Designing a nanobody against a Chloroflexota N-acetyltransferase

This site asks one binder to satisfy two kinds of chemistry. Arginines and polar amides, which need charged or hydrogen-bonding partners, lie among aromatic rings and prolines, which offer surfaces for close packing. The target is an N-acetyltransferase from Chloroflexota, possibly a single domain of the protein, and the binder is a 113-residue nanobody.

Target sequence: MLEIRPATFEEILNLRHEVLRAGRPLESAYYPGDESGAGAHWGAWSGGELAACVSLYTVEGPSTQLRGAATAPQWRNRGIGEALMRTAIAAWWADTSAPRDLWCNARVAAITLYERLGFIPEGERFEFPQVGPHQRMRWVAP

Starting nanobody: QVQLQESGGGLVQAGGSLRLSCAASGNLFSFMDTGWYRQAPGKEREFVAAIDYKGKTSYADSVKGRFTISRDNAKNTVYLQMNSLKPEDTAVYYCASDIGDYWGQGTQVTVSS

In silico complex, binder last:
């Protein structure tokens, strides 16, 4: 059965690296604040195995960035990543001390997933070599 | 958090040169890919050049052979050397890092004929 809960940075780092930063140094999977414990990390476990992860960060200009959404290849196409992110966003929204602005940079191939979660595109697409096209997206409260 | 600050923009005659700098805060910048984008009035933002964490570069066709991107990790800075400037290079130039998670405020480049 799927278990979704808060996670430590240490619990999610390897999955983030393998999925999002494959072939790059492990340090490329660190985001600002991870070493000091500033990120809010979440994981989804199936059968004791970490199937998906995501993190939320308070960033400059009282907003929250959703980053590091990764689902292990063997667990994809089962709604696990979507369920994880719905849970993390709901917890963030329920926290009255959290900034009320939530955004992400989504791979273009994943835009429909983020739209189902309540994100809308913001601004123009952009591309980095070796990573492909991306779209900044903003979450709209229900 | 990573803050990016562009500098080096200005007014220059066609055929001239400018060097833009993108200075970053934080200890993770050397592991990030960094790119330059530009936006002219009334036009969509367009890719100019990028450099990955190993120093591999990419360029838009319109700037190949004229622009050179480079990085100095000791200074946490990425540079865009712009030579043989043309009026059509006139734009606000932005740097962006870590797959667009961080953007600078932009620096104006104006190339007069």
């Amino acid at each position: 059965m799927l278990e979704i809960r808060p996670a430590t940075f240490e619990e999610i780092l390897n999955l983030r690296h393998e999925v999002l930063r494959a072939g790059r140094p492990l340090e490329s999977a660190y985001y600002p604040g991870d070493e000091s414990g500033a990120g809010a990390h979440w994981g989804a476990w199936s059968g004791g195995e970490l199937a998906a992860c995501v993190s939320l960060y308070t960033v400059e200009g009282p907003s929250t960035q959703l980053r590091g959404a990764a689902t292990a290849p063997q667990w994809r196409n089962r709604g696990i990543g979507e369920a994880l992110m719905r849970t993390a966003i709901a917890a963030w929204w329920a926290d009255t001390s959290a900034p009320r602005d939530l955004w992400c940079n989504a791979r273009v191939a994943a835009i429909t997933l983020y739209e189902r979660l309540g994100f809308i595109p913001e601004g123009e697409r952009f591309e980095f070599p070796q990573v492909g096209p991306h779209q900044r997206m903003r979450w709209v409260a229900p | 958090q990573v803050q990016l600050q562009e500098s080096g923009g200005g007014l220059v005659q066609a055929g001239g040169s400018l060097r833009l700098s993108c200075a970053a805060s934080g200890n993770l910048f050397s592991f990030m890919d960094t790119g330059w984008y530009r936006q002219a009035p009334g036009k969509e933002r367009e890719f100019v050049a990028a450099i990955d964490y190993k120093g591999k570069t990419s360029y838009a066709d319109s700037v190949k052979g004229r622009f050179t991107i480079s990085r100095d990790n000791a200074k946490n800075t990425v540079y865009l050397q712009m030579n043989s400037l043309k009026p059509e290079d006139t734009a606000v130039y932005y740097c962006a890092s870590d797959i667009g998670d961080y953007w600078g405020q932009g620096t104006q480049v104006t190339v007069s004929s």

All structures here are models, and every effect on binding is computed rather than measured. Numbering runs sequentially along each chain and follows no antibody scheme. Each mutant edits the nanobody and is compared with the current lead, the best design so far, which is initially the starting sequence.

1. What does Thr34→Val do in CDR1? Prediction: Binding is essentially unchanged, and the edit is not kept. Threonine only grazes target Phe128, as does the similarly shaped valine. Trading a hydroxyl for a methyl seems to matter little at such a marginal contact.

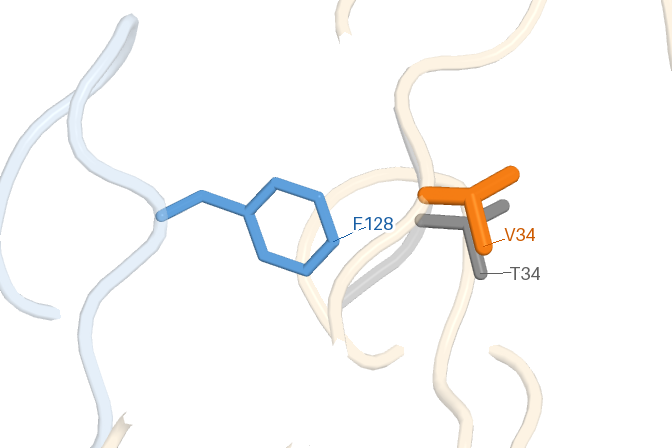
Thr34→Val near target Phe128, with the old side chain gray, the new one orange and the target's residues blue. The close-ups each come from a single predicted structure, whose polar contacts are dashed; the text goes by what most predictions agree on, which may be fewer bonds.

2. How does Gly35→Asp + Gly100→Phe fare? Prediction: The pair is computed to be strongly unfavorable and is dropped. In the current lead, CDR1 Gly35 lies just within reach of target Phe128, while the backbone of CDR3 Gly100 hydrogen-bonds to target Asn105. The mutant has no reliable binding pose. Either new side chain might crowd a space that glycine leaves free.

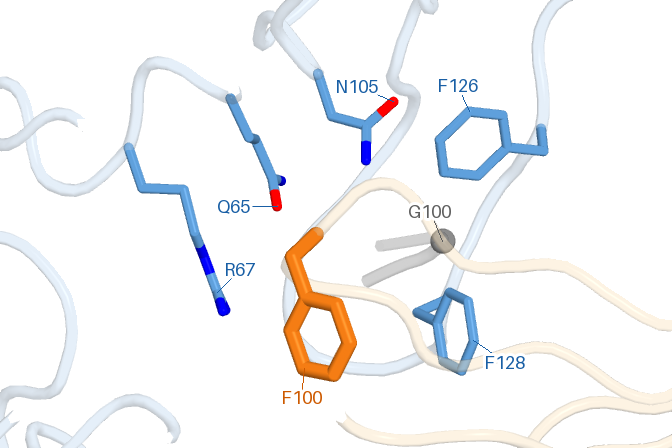
Gly100→Phe laid onto the earlier design's pose, with target Gln65, Arg67, Asn105, Phe126 and Phe128.

3. What follows from Ile99→Val + Gly100→Arg in CDR3? Prediction: The mutant underperforms in silico and is set aside. Valine keeps isoleucine's contacts with target Val131 and His134. Arginine lies against target Phe126, but the backbone bond from position 100 to target Asn105 disappears, as does binder Ala96's contact with target Phe128. The lost bond may matter, though neither edit is isolated.

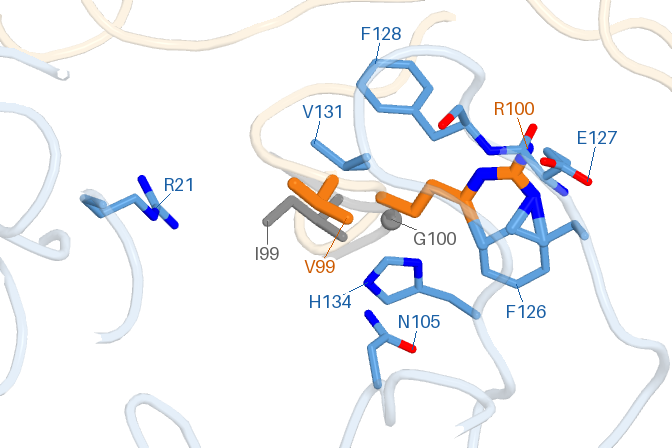
Ile99→Val + Gly100→Arg among target Arg21, Asn105, Phe126, Phe128, Val131 and His134.

4. What happens with Ile99→Phe alone? Prediction: Binding is improved in the model, and this mutant becomes the current lead. Phenylalanine retains the contacts with target Val131 and His134 and also reaches target Arg21 and Phe128. A broad ring plausibly fills this recess better, since it can pack against both aromatic and arginine side chains. Binder Ala96 loses its contact with target Phe128, without cancelling the gain.

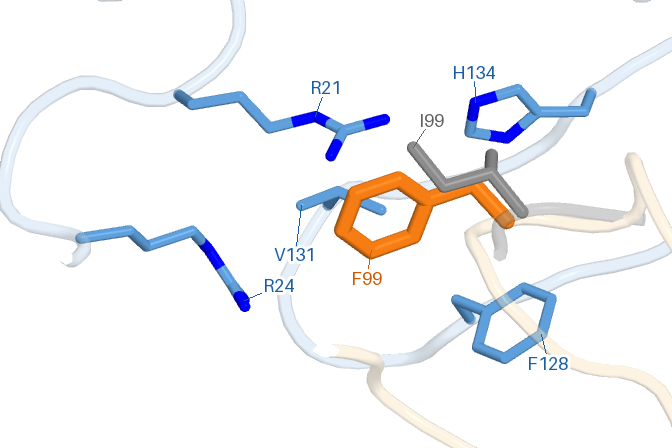
Ile99→Phe with target Arg21, Arg24, Phe128, Val131 and His134.

5. How does CDR2 respond to Ser58→Gly? Prediction: The edit is predicted to be deleterious, so serine stays. Serine rests against target Pro129, whereas glycine makes no consistent contact. Binder Phe31 also slips off target Pro25. Even a small side chain appears useful for supporting the target's proline loop.

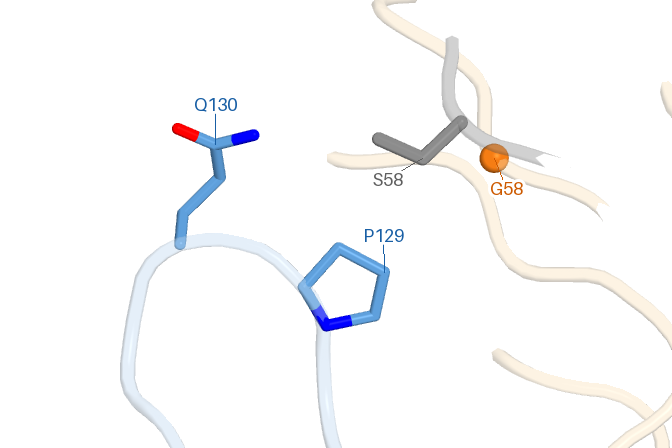
Ser58→Gly beside target Pro129 and Gln130.

6. What is the effect of Tyr53→Asn + Phe99→Asn? Prediction: Computed binding is sharply reduced, and neither edit is kept. In the current lead, CDR2 Tyr53 covers target Arg24 and Pro25, and Phe99 fills the recess by target Phe128. With both rings replaced by short polar amides, the model cannot place the nanobody with confidence. Lost packing is a likely cause, but each edit's share is unknown.

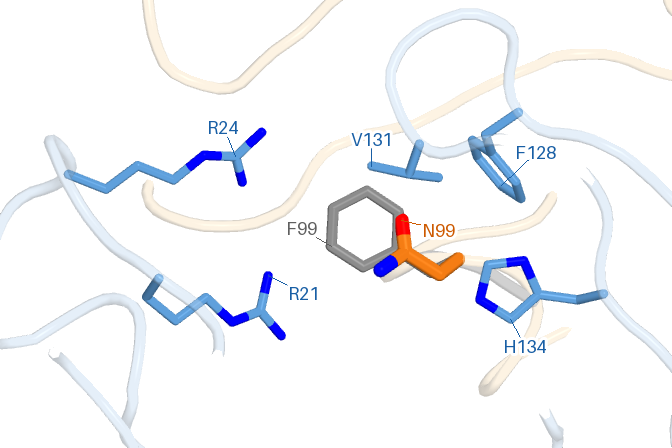
Phe99→Asn with target Arg21, Arg24, Phe128, Val131 and His134.

7. Where does Gly35→Phe + Gly100→Arg leave the design? Prediction: The mutant falls far below the current lead in silico and is discarded. The glycines had provided a glancing contact with target Phe128 and the backbone bond to target Asn105; now no dependable pose emerges. Arg100 still allowed a pose in mutant 3, which casts suspicion on bulk at position 35, although the other residues differ too.

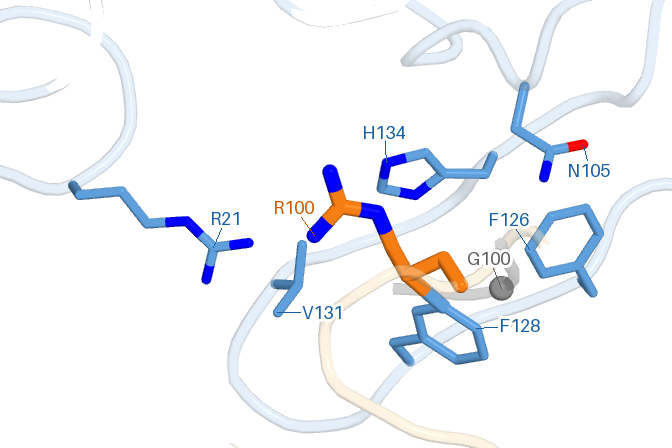
Gly100→Arg with target Arg21, Asn105, Phe126, Phe128, Val131 and His134.

8. What comes of Leu28→Ile + Gly35→Leu in CDR1? Prediction: The combination is computed to be highly unfavorable and is not carried forward. Leu28 normally nestles against target Tyr30, Tyr31 and Pro32, but the mutant's placement is too uncertain to assign contacts. Acidic, aromatic and aliphatic replacements for Gly35 have now all accompanied this result, suggesting a lack of room near target Phe128. Each came with a second edit, so this remains an inference.

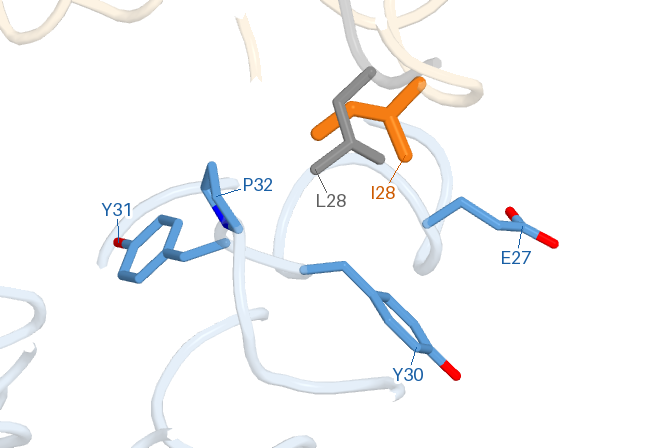
Leu28→Ile beside target Glu27, Tyr30, Tyr31 and Pro32.

9. What does Ser97→Asp do in CDR3? Prediction: The edit is strongly deleterious in the model and is rejected. Both residues merely brush target Phe128, and binder Tyr37 even gains packing on that ring, so the contacts do not explain the loss. A carboxylate may be costly in a sheltered spot, or may disturb the loop.

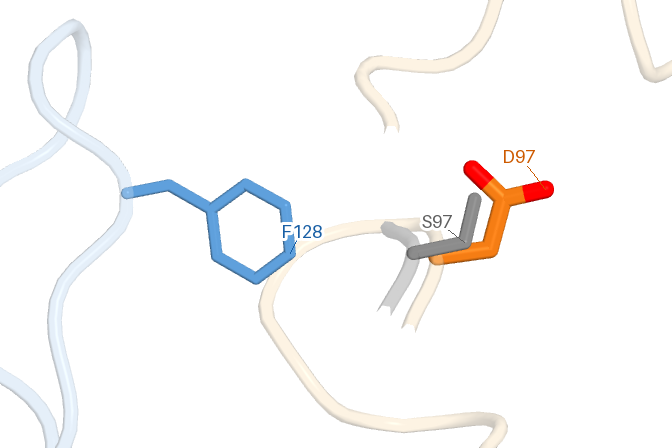
Ser97→Asp near target Phe128.

10. How does Lys54→Ser + Ser58→Thr in CDR2 compare? Prediction: The mutant outperforms in silico and becomes the current lead, with both edits joining Phe99. Position 54 has no lasting target contact before or after. Threonine keeps serine's place on target Pro129, and framework Tyr37 gains packing on target Phe128. An extra methyl could improve the fit, while removing lysine could ease repulsion from the target's arginines. Neither edit can be credited alone.

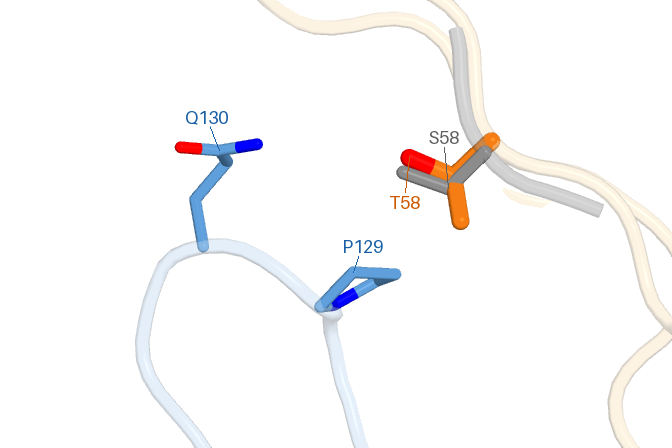
Ser58→Thr beside target Pro129 and Gln130.

11. What changes with Ala96→Phe + Phe99→Met in CDR3? Prediction: The pair is predicted to be neutral, and the current lead stands. Ala96, back against target Phe128 in the lead, gives way to a ring that packs there too. Methionine holds target Phe128, Val131 and His134, loses target Arg21, and takes over the backbone bond to target Asn105 from Gly100. Binder Tyr37 shifts from target Phe128 to Phe126, and binder Arg45 gains packing on target Glu124 and Phe126. Gains and losses apparently balance.

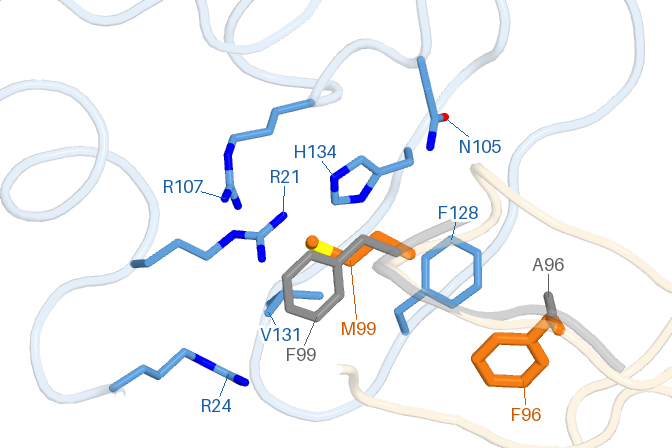
Ala96→Phe + Phe99→Met with target Arg21, Asn105, Phe128, Val131 and His134.

12. What results from Ser97→Trp + Asp101→Gln in CDR3? Prediction: Modeled binding is reduced, and the mutant is dropped. Tryptophan loses serine's faint contact with target Phe128. Glutamine preserves the hydrogen bonds to target Gln65 and Asn105 and still lies against target Arg67, but cannot form aspartate's salt bridge. Binder Tyr37 gains contacts with target Glu127 and the Phe128 backbone, while Leu28 loses target Pro32 and Gly100 loses its bond to target Asn105. The missing charge is one plausible cause.

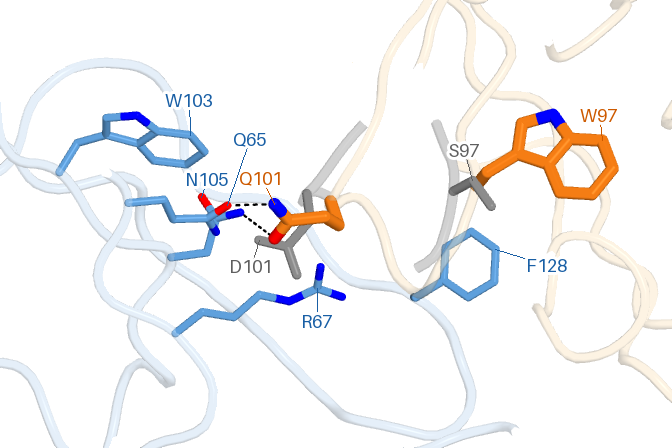
Ser97→Trp + Asp101→Gln with target Gln65, Arg67, Trp103, Asn105 and Phe128.

13. How does Lys56→Ser in CDR2 play out? Prediction: Binding stays about level in silico, and lysine is retained. Either side chain only skims target Gln130. Neither length nor positive charge seems important at this edge of the interface.

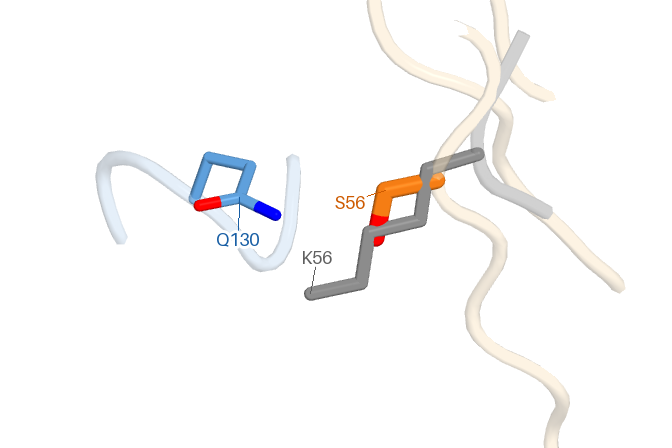
Lys56→Ser near target Gln130.

14. What is the effect of Asp98→Asn + Tyr102→Lys in CDR3? Prediction: The mutant underperforms badly in silico and is not kept. Asp98 forms salt bridges with target Arg21 and Arg67, whereas neutral asparagine just grazes Arg21. Tyr102 packs on target Pro32 and hydrogen-bonds to target Arg67, while lysine finds no stable partner. Binder Leu28 also loses target Tyr31 and Pro32, and Gly100 its bond to target Asn105. Removing an acid and adding a base probably both work against this positive patch.

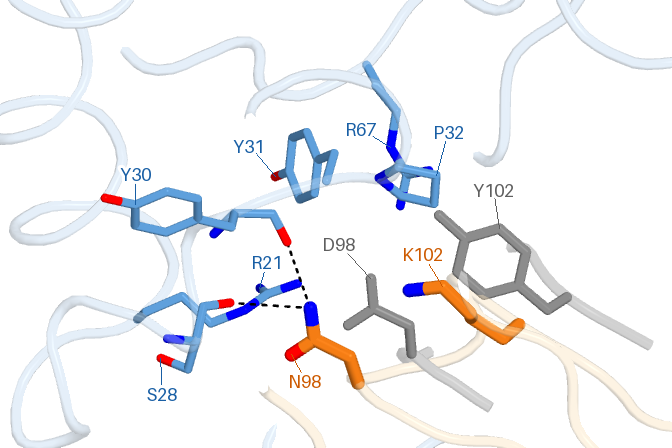
Asp98→Asn + Tyr102→Lys with target Arg21, Tyr30, Tyr31, Pro32 and Arg67.

15. What does Tyr53→Ser do by itself? Prediction: The edit is computed to be unfavorable, so tyrosine remains. Its ring spans target Arg24 and Pro25, but serine hardly reaches the proline. A new contact between binder Tyr37 and target Glu127 does not compensate. This loop seems to favor a broad, flat partner, consistent with mutant 6.

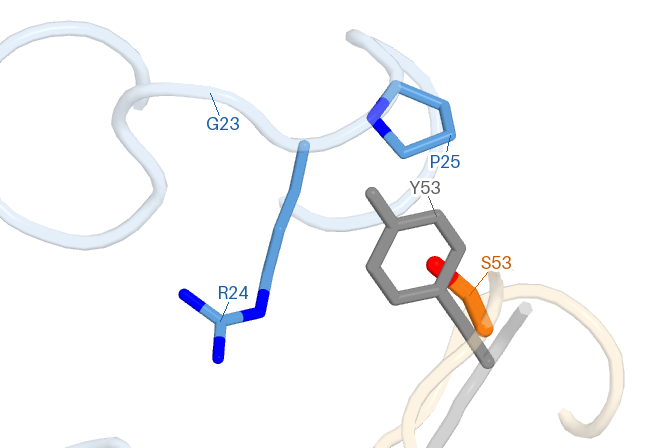
Tyr53→Ser beside target Gly23, Arg24 and Pro25.

16. How does Asp52→Trp + Asp101→Met perform? Prediction: Computed binding is greatly reduced, and both edits are discarded. CDR2 Asp52 scarcely meets target Gln130, while tryptophan packs on target Phe128, Pro129 and Gln130. Methionine lies against target Arg67, Trp103 and Asn105, but gives up aspartate's salt bridge and hydrogen bonds. Binder Gly100 also loses its bond to target Asn105. Extra nonpolar contact appears a poor exchange for this polar network, though tryptophan may carry its own cost.

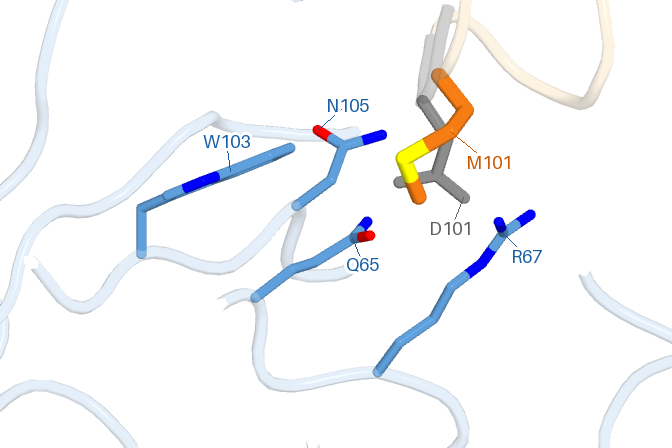
Asp101→Met with target Gln65, Arg67, Trp103 and Asn105.

17. What happens with Thr58→His + Asp101→Gly? Prediction: The pair is predicted to be severely deleterious, leaving the current lead in place. Histidine keeps the contact with target Pro129 and adds target Gln130. Glycine abandons target Gln65 and Arg67 and retains only a slight touch on target Asn105. Leaving these polar groups without aspartate is the likelier cause, although histidine is not tested alone.

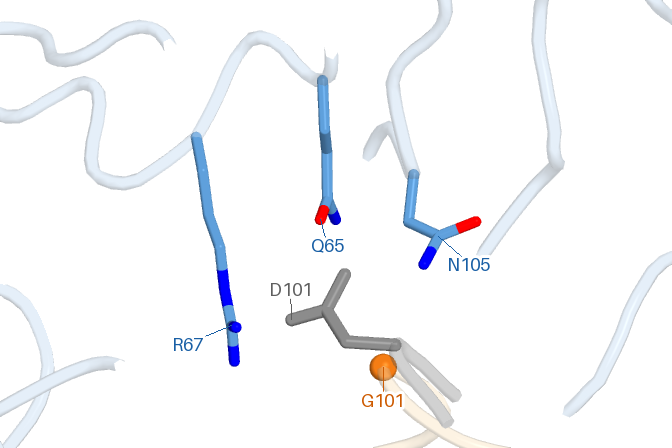
Asp101→Gly with target Gln65, Arg67 and Asn105.

18. What comes of Thr34→Phe + Asp101→Glu? Prediction: The mutant underperforms in silico and is not adopted. Phenylalanine, like threonine, only brushes target Phe128. Glutamate keeps the hydrogen bonds to target Gln65 and Asn105 and packs on target Arg67 and Asn105, yet the salt bridge is gone despite the retained charge. Its extra methylene may misplace the carboxylate, though bulk at position 34 could also contribute.

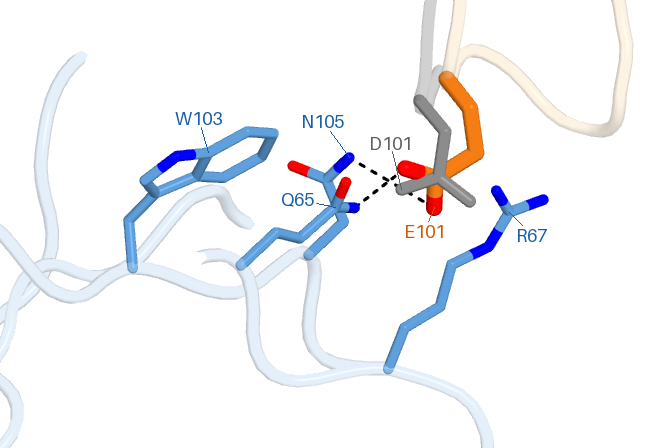
Asp101→Glu with target Gln65, Arg67, Trp103 and Asn105.

The best design overall is mutant 10, carrying Lys54→Ser + Ser58→Thr + Ile99→Phe. Its predicted binding is much better than that of the starting nanobody, and its interface is modeled with confidence.

Final nanobody: QVQLQESGGGLVQAGGSLRLSCAASGNLFSFMDTGWYRQAPGKEREFVAAIDYSGKTTYADSVKGRFTISRDNAKNTVYLQMNSLKPEDTAVYYCASDFGDYWGQGTQVTVSS

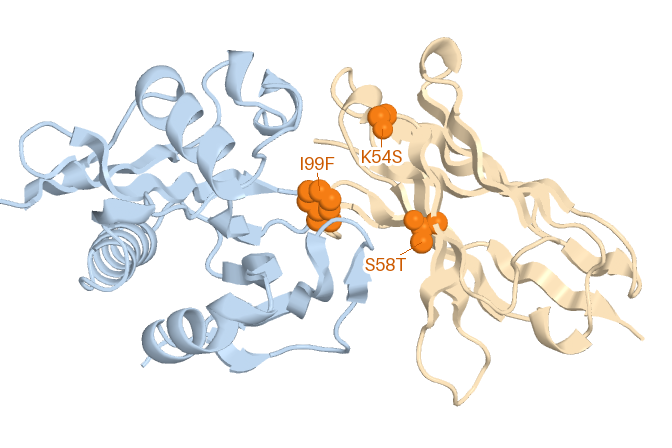
The final complex, with the target pale blue, the binder pale orange and the side chains that differ from the start as orange spheres.

What does this target want from a binder? The predictions favor acidic CDR3 residues facing its arginines: Asp98 bridging target Arg21 and Arg67, and Asp101 engaging target Gln65, Arg67 and Asn105. Binder Tyr102 and the Gly100 backbone complete that network. The evidence here comes from paired edits, but every replacement of Asp101 loses the salt bridge and accompanies weaker predicted binding.

Around this polar center, the models favor well-fitted packing. Position 99 suits a large hydrophobic side chain against target Phe128, Val131 and His134, with phenylalanine preferred to isoleucine and methionine tolerated alongside Phe96. Position 53 suits an aromatic ring over target Arg24 and Pro25, and position 58 a small side chain such as threonine on target Pro129. Binder Leu28, Phe31, Asp33, Tyr37, Phe47 and Trp103 add contacts whose individual worth is untested.

The predictions argue against aspartate at 97, glycine at 58, small polar residues at 53 and, less directly, replacing Gly35 or Gly100. Above all, they favor adding packing while keeping the salt bridges and hydrogen bonds around target Arg67 intact.